# Mutations in a nanobody designed against a regulator of ribonuclease activity B domain-containing protein

The target is a regulator of ribonuclease activity B domain-containing protein, modelled with this sequence: MILERFLRRRRAEPVPALVDDGTLVVVGSCFDPARADSAVVARMRAAGVAVEAGPFVMRHLVTLPDHDAVAEATRILAADGWAVTVVAADERPLRVRIARQQVLTGLEPARERTRMAGLAQRLGGDAEGYEVLARA

The starting nanobody, numbered sequentially along its chain: QLQLQESGPGLVKPSETLSLTCTVSGGSSGKSFPYSGWIRQPPGKGLEWIGHISYAGWAEYNPSLENRVTISVDTSKNQFSLKLSSVTAADTAVYYCARLGKYPRDFDHRGQGTLVTVSS

Predicted structure:
């Protein structure tokens, strides 16, 4: 079986989109800026997550000072498919999720964390870290 | 309506392991809350985050406690637990279990709290 099932599915069946609708579970995260992102991915793999099979939702968590900053972040990030959502609008600084569906590679979390930190800093905010979400 | 209730021994001897369980009732299962966690308040001090765990079992801990703490989840019983090893008098505190909300380390809902005293 296994080889023939693999061949049949590989060609014809698209991977269903993951929707961040509250049904996904966190299978990895990093909120320690000193922790290597490769170590986070390795820990996910050791826990049985099929890291190479994807896809996952990557959710970066940032704070931004106001809605003007959120609008600018949204404009900048939209070209790469990032969805920007304010989580708590009645507090300052604003708590913001920046998420997209993607596959994981060994370098993606590090590149993304650097980009999010730079963007948040330029807009007067801060990058808190990220979560990796998967189907339960 | 969501309720959280801590349970476990209120007295623990030095060098032993503090063990608490939180039972979640009412509201949604663990899938509705990205994280469940523990905080504590030593006498006369502020709240201290101990750690949290996701529904899938991914845990993060306060670095100052990381070597001594384990948080586990039992989704079949709607429970999660705390074990803190090698306790000293400095671990005497009111311990709260909590559901962490839309953002990590936000304590949206917490239990009533249980005092754990470390004493001979």
């Amino acid at each position: 079986m296994i080889l023939e099932r693999f061949l049949r599915r590989r060609r014809a069946e698209p991977v269903p989109a993951l929707v961040d609708d509250g049904t996904l579970v966190v299978v990895g995260s990093c909120f320690d800026p000193a922790r290597a992102d490769s170590a986070v991915v390795a820990r996910m793999r050791a826990a049985g997550v099929a890291v190479e099979a994807g896809p996952f939702v990557m959710r970066h968590l940032v704070t931004l000072p106001d809605h003007d900053a959120v609008a600018e972040a949204t404009r900048i990030l939209a070209a790469d498919g990032w969805a920007v959502t304010v989580v708590a609008a009645d507090e300052r600084p604003l708590r913001v999720r920046i998420a997209r569906q993607q596959v994981l590679t060994g370098l993606e979390p590090a590149r993304e964390r650097t980009r999010m930190a730079g963007l948040a800093q330029r807009l007067g905010g801060d990058a808190e870290g990220y979560e990796v979400l998967a189907r339960a | 309506q969501l309720q959280l209730q801590e349970s476990g021994p209120g007295l623990v001897k030095p060098s032993e392991t503090l063990s608490l369980t939180c039972t979640v009732s009412g509201g949604s299962s663990g899938k509705s809350f990205p994280y469940s966690g523990w905080i504590r308040q030593p006498p006369g001090k502020g709240l201290e985050w101990i750690g949290h765990i996701s529904y899938a079992g991914w845990a993060e801990y306060n670095p100052s406690l990381e070597n001594r703490v384990t948080i586990s989840v039992d989704t079949s019983k709607n429970q999660f637990s705390l074990k803190l090893s090698s306790v000293t008098a400095a671990d005497t505190a009111v311990y709260y279990c909590a559901r962490l909300g839309k953002y990590p380390r936000d304590f949206d809902h917490r239990g009533q709290g249980t005092l754990v005293t470390v004493s001979s």

All structures and mutational effects here are inferred from computational predictions, and none is measured.

## Step 1: Trp58Tyr

The starting design is our first incumbent, the design to beat. Its Trp58, in the CDR2 binding loop, lies against target strand residues Val27, Gly28 and Ser29 and helix residues Val40, Arg43 and Met44, and hydrogen-bonds to that serine.

The Trp58Tyr variant is predicted to be a weaker binder than the incumbent. It has no reliable bound pose, so we can only suppose that the smaller ring fills the site less well.

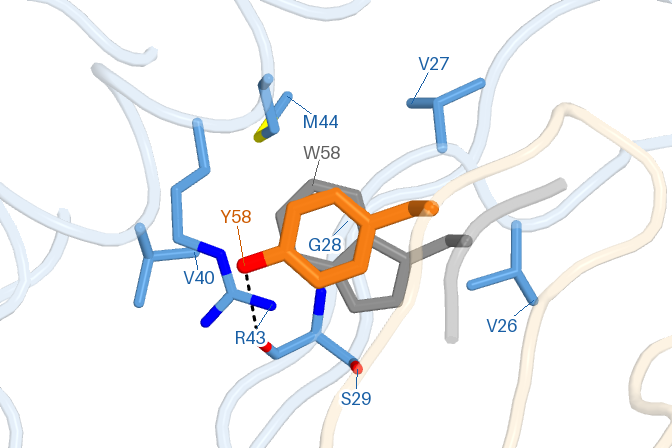
Trp58Tyr, with the old side chain in gray, the new one in orange and target residues, including Ser29, Val40 and Met44, in blue. In every panel, a dashed line is a polar contact in that particular model; some don't hold up in repeat predictions, and the text doesn't count them.

## Step 2: Trp58Arg

Arginine now replaces the tryptophan between the target's strand and helix. This variant's modelled binding is far weaker than the incumbent's, and no dependable pose emerges. Arginine is long, but a flexible, charged chain is probably a poor substitute for a broad ring on this largely nonpolar patch.

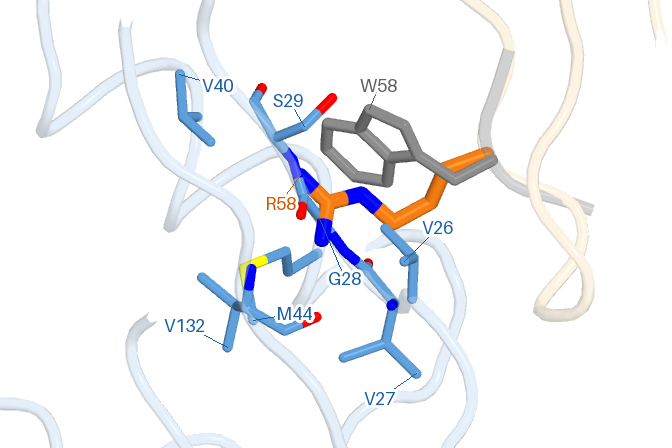
Trp58Arg laid onto the incumbent's pose, near target Val27, Ser29, Val40 and Met44.

## Step 3: Tyr35Lys

Binder Tyr35, in CDR1, rests on target Val26 and Glu131 and hydrogen-bonds to the latter. With Tyr35Lys, the target is expected to find the binder a much looser partner.

The variant cannot be placed with confidence. Lysine could in principle pair with glutamate, but that opportunity apparently does not make up for losing the ring and its hydroxyl.

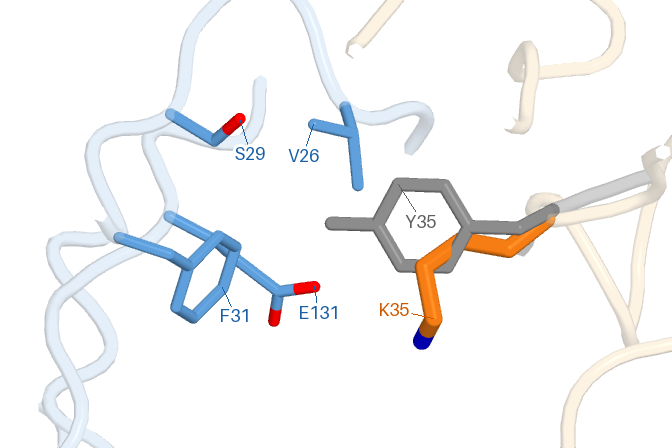
Tyr35Lys superimposed on the incumbent's pose, with target Val26, Ser29, Phe31 and Glu131.

## Step 4: Trp58Phe

Phenylalanine keeps binder position 58 aromatic but lacks the ring nitrogen with which tryptophan can bond to target Ser29. Trp58Phe renders the binder less potent in predicted binding.

The new ring retains most of the packing but loses target Val40 and the hydrogen bond, while binder Tyr55 leaves target Val25. Tryptophan's reach and its polar group may both matter.

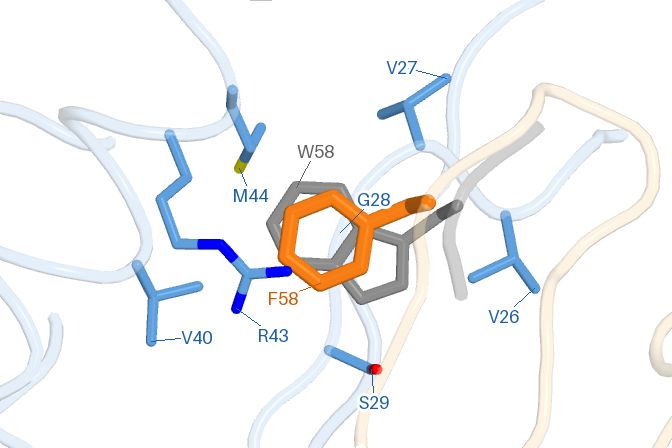
Trp58Phe among target Val27, Ser29, Val40, Arg43 and Met44.

## Step 5: Tyr103Asn

In CDR3, binder Tyr103 contacts target Leu61, Arg95 and Glu128 and hydrogen-bonds to the backbone of target Val62. Compared with the incumbent, the binder carrying Tyr103Asn shows a large loss of computed affinity.

There is no trustworthy pose to inspect. Asparagine can form hydrogen bonds, but it is presumably too short and polar to cover these strands.

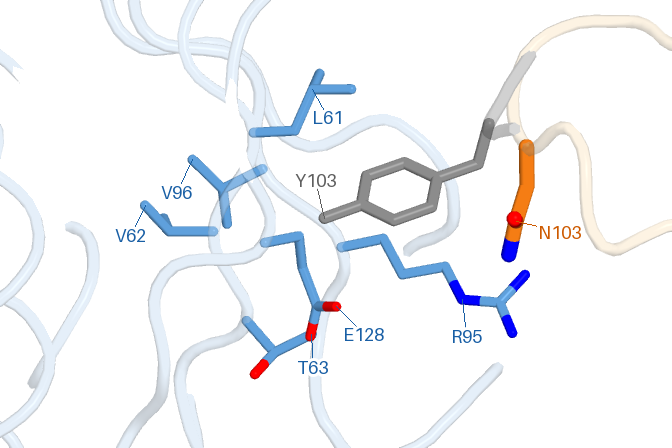
Tyr103Asn laid onto the incumbent's pose, beside target Leu61, Val62, Arg95 and Glu128.

## Step 6: Trp58Val

Valine puts a small, branched hydrocarbon where binder Trp58 reaches from target Val27 to Met44. After Trp58Val, the binder is predicted to bind far more loosely. Its placement is uncertain, but the result suggests that being hydrophobic is not enough here without a broad surface.

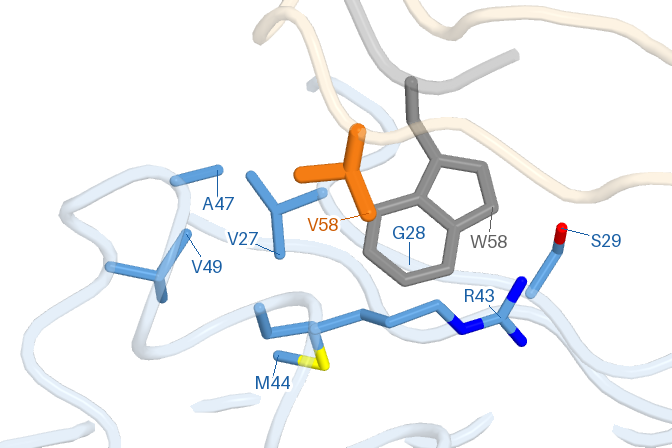
Trp58Val with target Val27, Gly28, Ser29, Arg43 and Met44.

## Step 7: Lys102Glu

Binder Lys102, in CDR3, touches target Val87 and uses its backbone to hydrogen-bond to target Arg97. The charge-reversed Lys102Glu variant is about equal to the incumbent in predicted binding, and lysine stays.

Glutamate keeps the valine contact and trades the backbone bond for a salt bridge to the same arginine. The exchange may be roughly even, since charged groups must give up some water to pair.

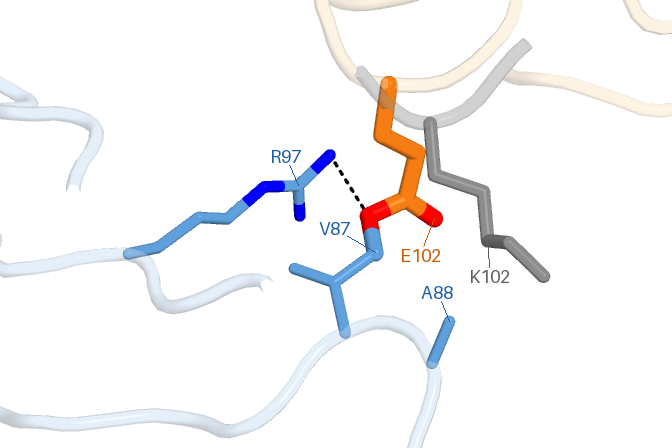
Lys102Glu beside target Val87, Ala88 and Arg97.

## Step 8: Trp58Glu

Glutamate brings a negative charge to the place where binder Trp58 leans on target Arg43 and its neighbours. Here the computed binding is much weaker than the incumbent's, with no well-defined pose. Any attraction to the arginine is probably outweighed by lost packing and the cost of placing a charge among nonpolar groups.

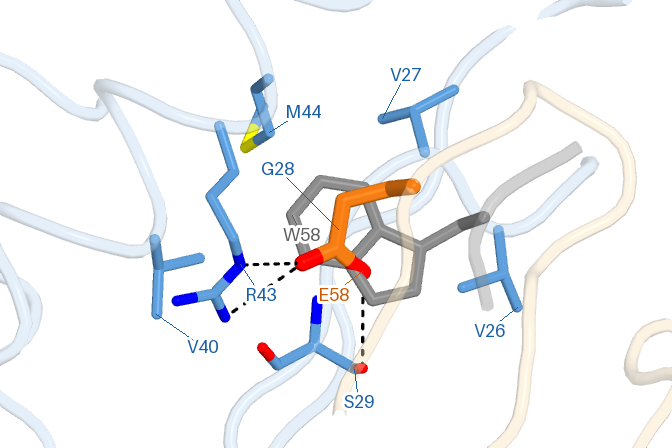
Trp58Glu near target Val27, Ser29, Val40, Arg43 and Met44.

## Step 9: Lys102Gln+Asp106Tyr

Two CDR3 residues change together: Lys102, which meets target Val87 and Arg97, and Asp106, which forms a salt bridge with target Arg95. With Lys102Gln+Asp106Tyr, the target is expected to find the binder an essentially unchanged partner, and neither mutation is kept.

Gln102 preserves the old contacts and adds packing and a hydrogen bond to target Arg97. Tyr106 lies against target Arg95 without the salt bridge, and binder Lys31 now meets target Gly22. Gains and losses may cancel, or each may be small.

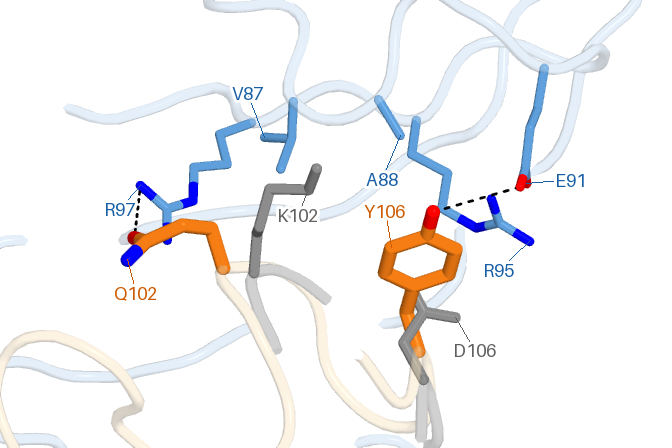
Lys102Gln+Asp106Tyr with target Val87, Arg95 and Arg97.

## Step 10: Tyr103Trp

Tryptophan enlarges the binder ring that sits on target Leu61, Arg95 and Glu128 and bonds to the target's Val62 backbone. Tyr103Trp renders the binder more potent in predicted binding, and this variant becomes the incumbent.

Trp103 gives up the hydrogen bond but extends the packing to target Val62 and Val96. Taken with the asparagine result, this suggests that covering the strands matters more than that particular bond.

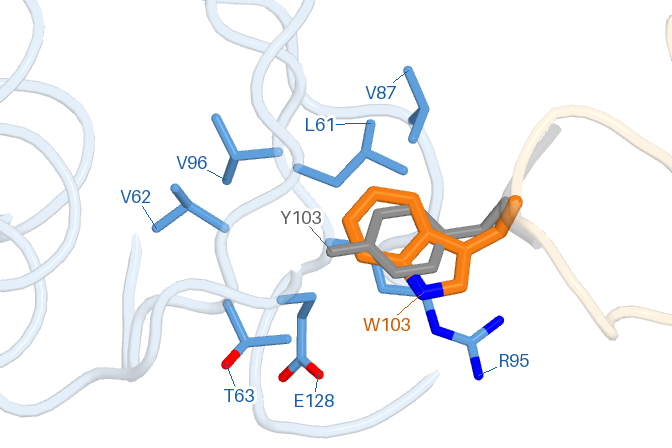
Tyr103Trp against target Leu61, Val62, Arg95, Val96 and Glu128.

## Step 11: Trp58Tyr

With Trp103 in the binder, tyrosine again replaces the Trp58 that bridges the target's strand and helix. Compared with the incumbent, the variant shows a loss of modelled affinity.

This time the contacts can be read. Tyr58 hydrogen-bonds to the backbone of target Ser29 but misses target Val40. Binder Ala56 shifts from target Val25 to Val27, and binder Glu60 gains contact with target Cys30 and a bond to the backbone of target Phe31. These adjustments apparently cannot replace the fit of the larger ring.

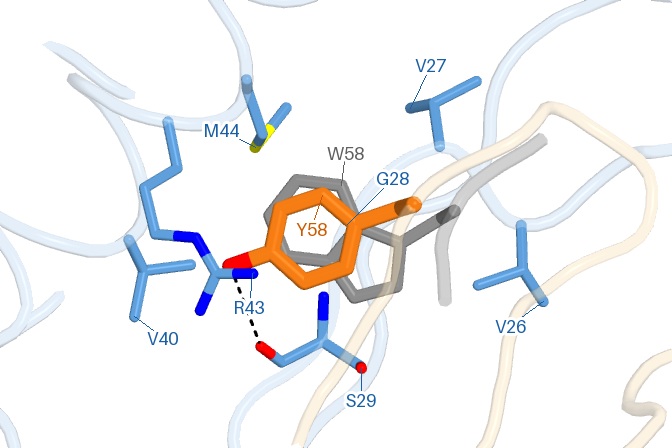
Trp58Tyr among target Val27, Ser29, Val40, Arg43 and Met44.

## Step 12: Ser54Tyr+Trp58Leu

Binder Ser54, in CDR2, touches target Val26 and hydrogen-bonds to its backbone, next to the patch covered by binder Trp58. After Ser54Tyr+Trp58Leu, the binder is predicted to bind far more loosely.

Tyr54 keeps the contact but not the bond, and Leu58 reaches only target Val27 and Arg43. Binder Tyr35 loses target Glu131, and binder Ala56 loses target Val25. Removing the tryptophan ring is a likely cause, but the two mutations' shares cannot be separated.

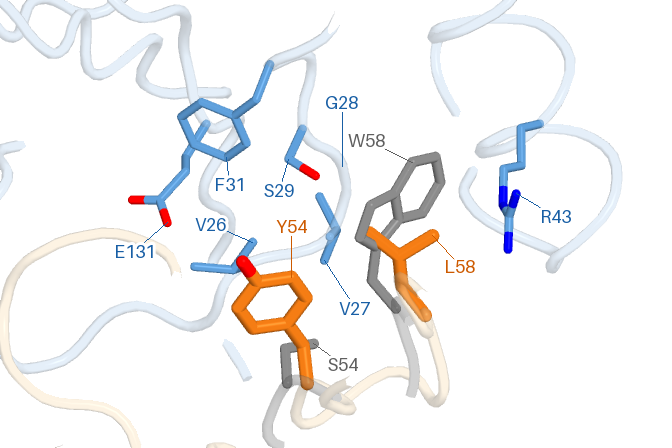
Ser54Tyr+Trp58Leu with target Val26, Val27, Arg43 and Glu131.

## Step 13: Trp58Ser

Serine offers a small hydroxyl-bearing side chain where binder Trp58 both packs and bonds to target Ser29. The Trp58Ser variant is predicted to be a far weaker binder than the incumbent.

Ser58 only grazes the strand and helix. Binder Pro34 gains contact with target Val26, and binder Tyr35 and His52 with target Ser29, but binder Ser54 loses its hydrogen bond and binder Ala56 leaves target Val25. The interface seems to rearrange around an underfilled site.

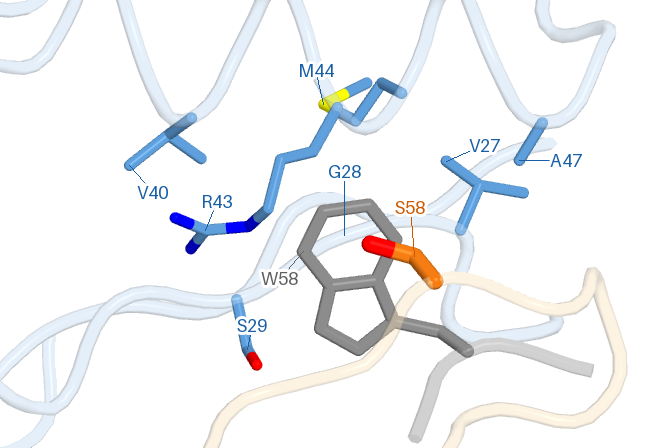
Trp58Ser near target Val27, Gly28, Arg43, Met44 and Ala47.

## Step 14: Phe107Ile

Binder Phe107, in CDR3, makes no lasting contact with the target. The Phe107Ile variant's computed binding is stronger than the incumbent's, so Ile107 is carried forward alongside Trp103.

Isoleucine makes no lasting contact either, so contacts do not explain the gain. An effect on the shape of CDR3 is one possibility.

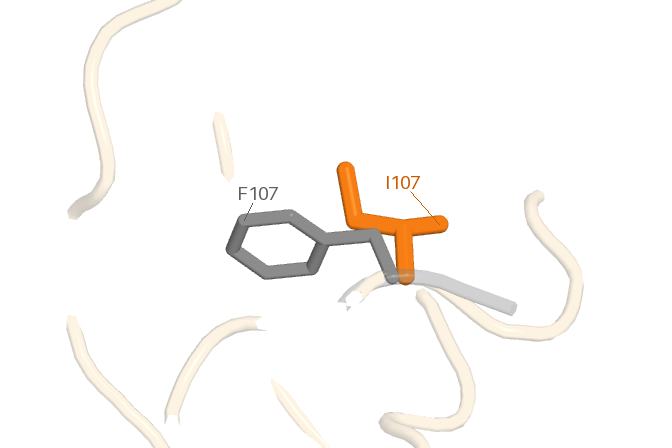
Phe107Ile, with no target residue close enough to be drawn.

## Step 15: Tyr55Val

Binder Tyr55, in CDR2, rests against target Val25. With Tyr55Val, the target is expected to find the binder about as tight a partner as before, and tyrosine stays. Valine makes the same contact, which suggests that a modest nonpolar surface is enough here.

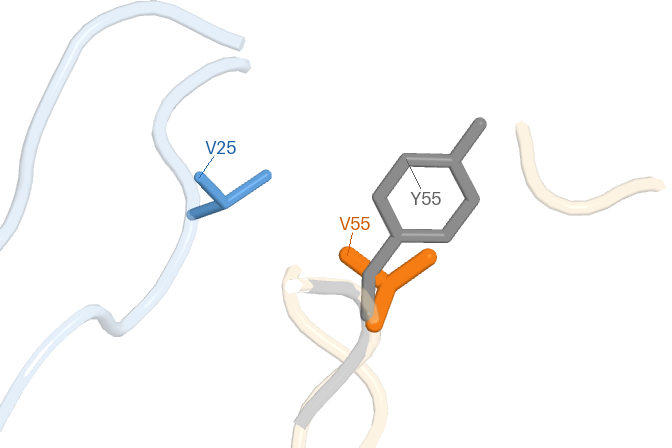
Tyr55Val beside target Val25.

## Step 16: Gly30Ile+Pro34Thr

Neither Gly30 nor Pro34, both in the binder's CDR1, consistently touches the target. Gly30Ile+Pro34Thr renders the binder more potent in predicted binding, and both mutations join the incumbent.

Ile30 has no stable target contact and Thr34 only brushes target Val26, so contacts explain little. Glycine is unusually flexible and proline unusually constrained, and replacing them may reshape the loop. Neither mutation can be credited alone.

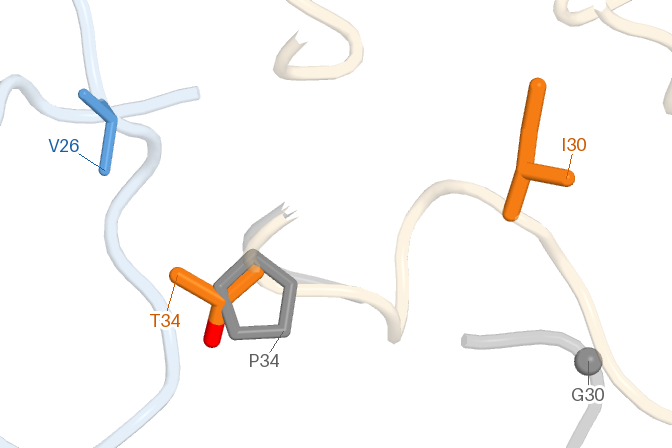
Gly30Ile+Pro34Thr with target Val26.

## Step 17: Trp58Phe

Phenylalanine is tested in the updated incumbent, whose Trp58 still spans the target's strand and helix. Against that incumbent, the binder carrying Trp58Phe shows a loss of predicted affinity, so tryptophan stays.

Phe58 again lacks the contact with target Val40 and the bond to target Ser29. Binder Glu60 gains packing on target Ser29 and Cys30 and a bond to the backbone of target Phe31, while binder Lys102 loses its bond to target Arg97. The preference for tryptophan appears to survive the changes elsewhere.

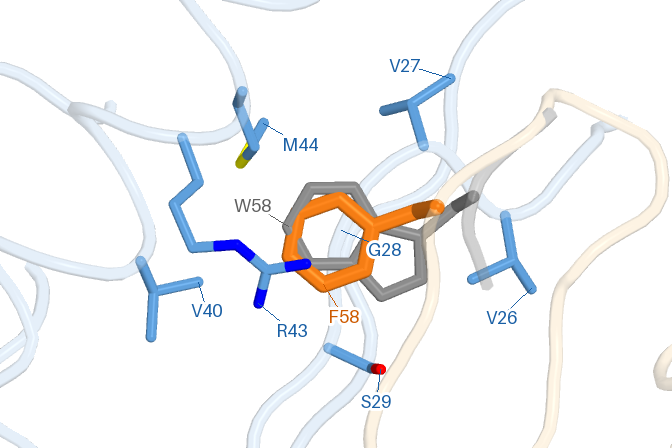
Trp58Phe beside target Val27, Ser29, Val40, Arg43 and Met44.

## Gly30Ile+Pro34Thr+Tyr103Trp+Phe107Ile

The best design in the series is the incumbent from step 16. Its interface is modelled with confidence, and its predicted binding is far stronger than the starting design's.

Its sequence: QLQLQESGPGLVKPSETLSLTCTVSGGSSIKSFTYSGWIRQPPGKGLEWIGHISYAGWAEYNPSLENRVTISVDTSKNQFSLKLSSVTAADTAVYYCARLGKWPRDIDHRGQGTLVTVSS

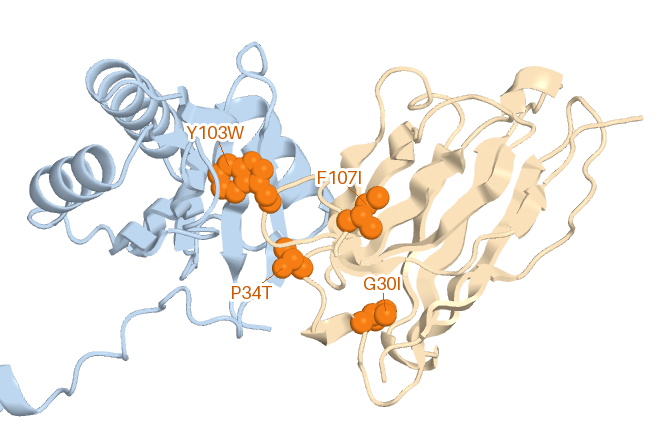
The whole final complex, with the target in pale blue, the binder in pale orange and side chains that differ from the start as orange spheres.

## What this target wants from a binder

The predictions favor large aromatic side chains on two patches. Binder Trp58 covers the target's Val27 to Ser29 strand and the neighbouring helix, while binder Trp103 covers the strands around target Leu61 and Arg95. Binder Tyr35 supports them with a ring on target Val26 and a hydrogen bond to target Glu131. Binder Ser54, Ala59 and Glu60 add hydrogen bonds, though their individual worth is untested.

The predictions are more tolerant at binder position 55, which accepts valine, and at position 102, which accepts either charge. They also favor Ile107 and the pairing of Ile30 with Thr34, so loop residues with little direct contact deserve attention.

The changes to avoid are those that shrink or remove the key rings. At position 58, smaller aromatics lower predicted affinity, and every nonaromatic replacement tested alone lowers it greatly. Lysine at 35 and asparagine at 103 are also predicted to be very costly, so a possible salt bridge or hydrogen bond looks like a poor trade for aromatic packing at these sites.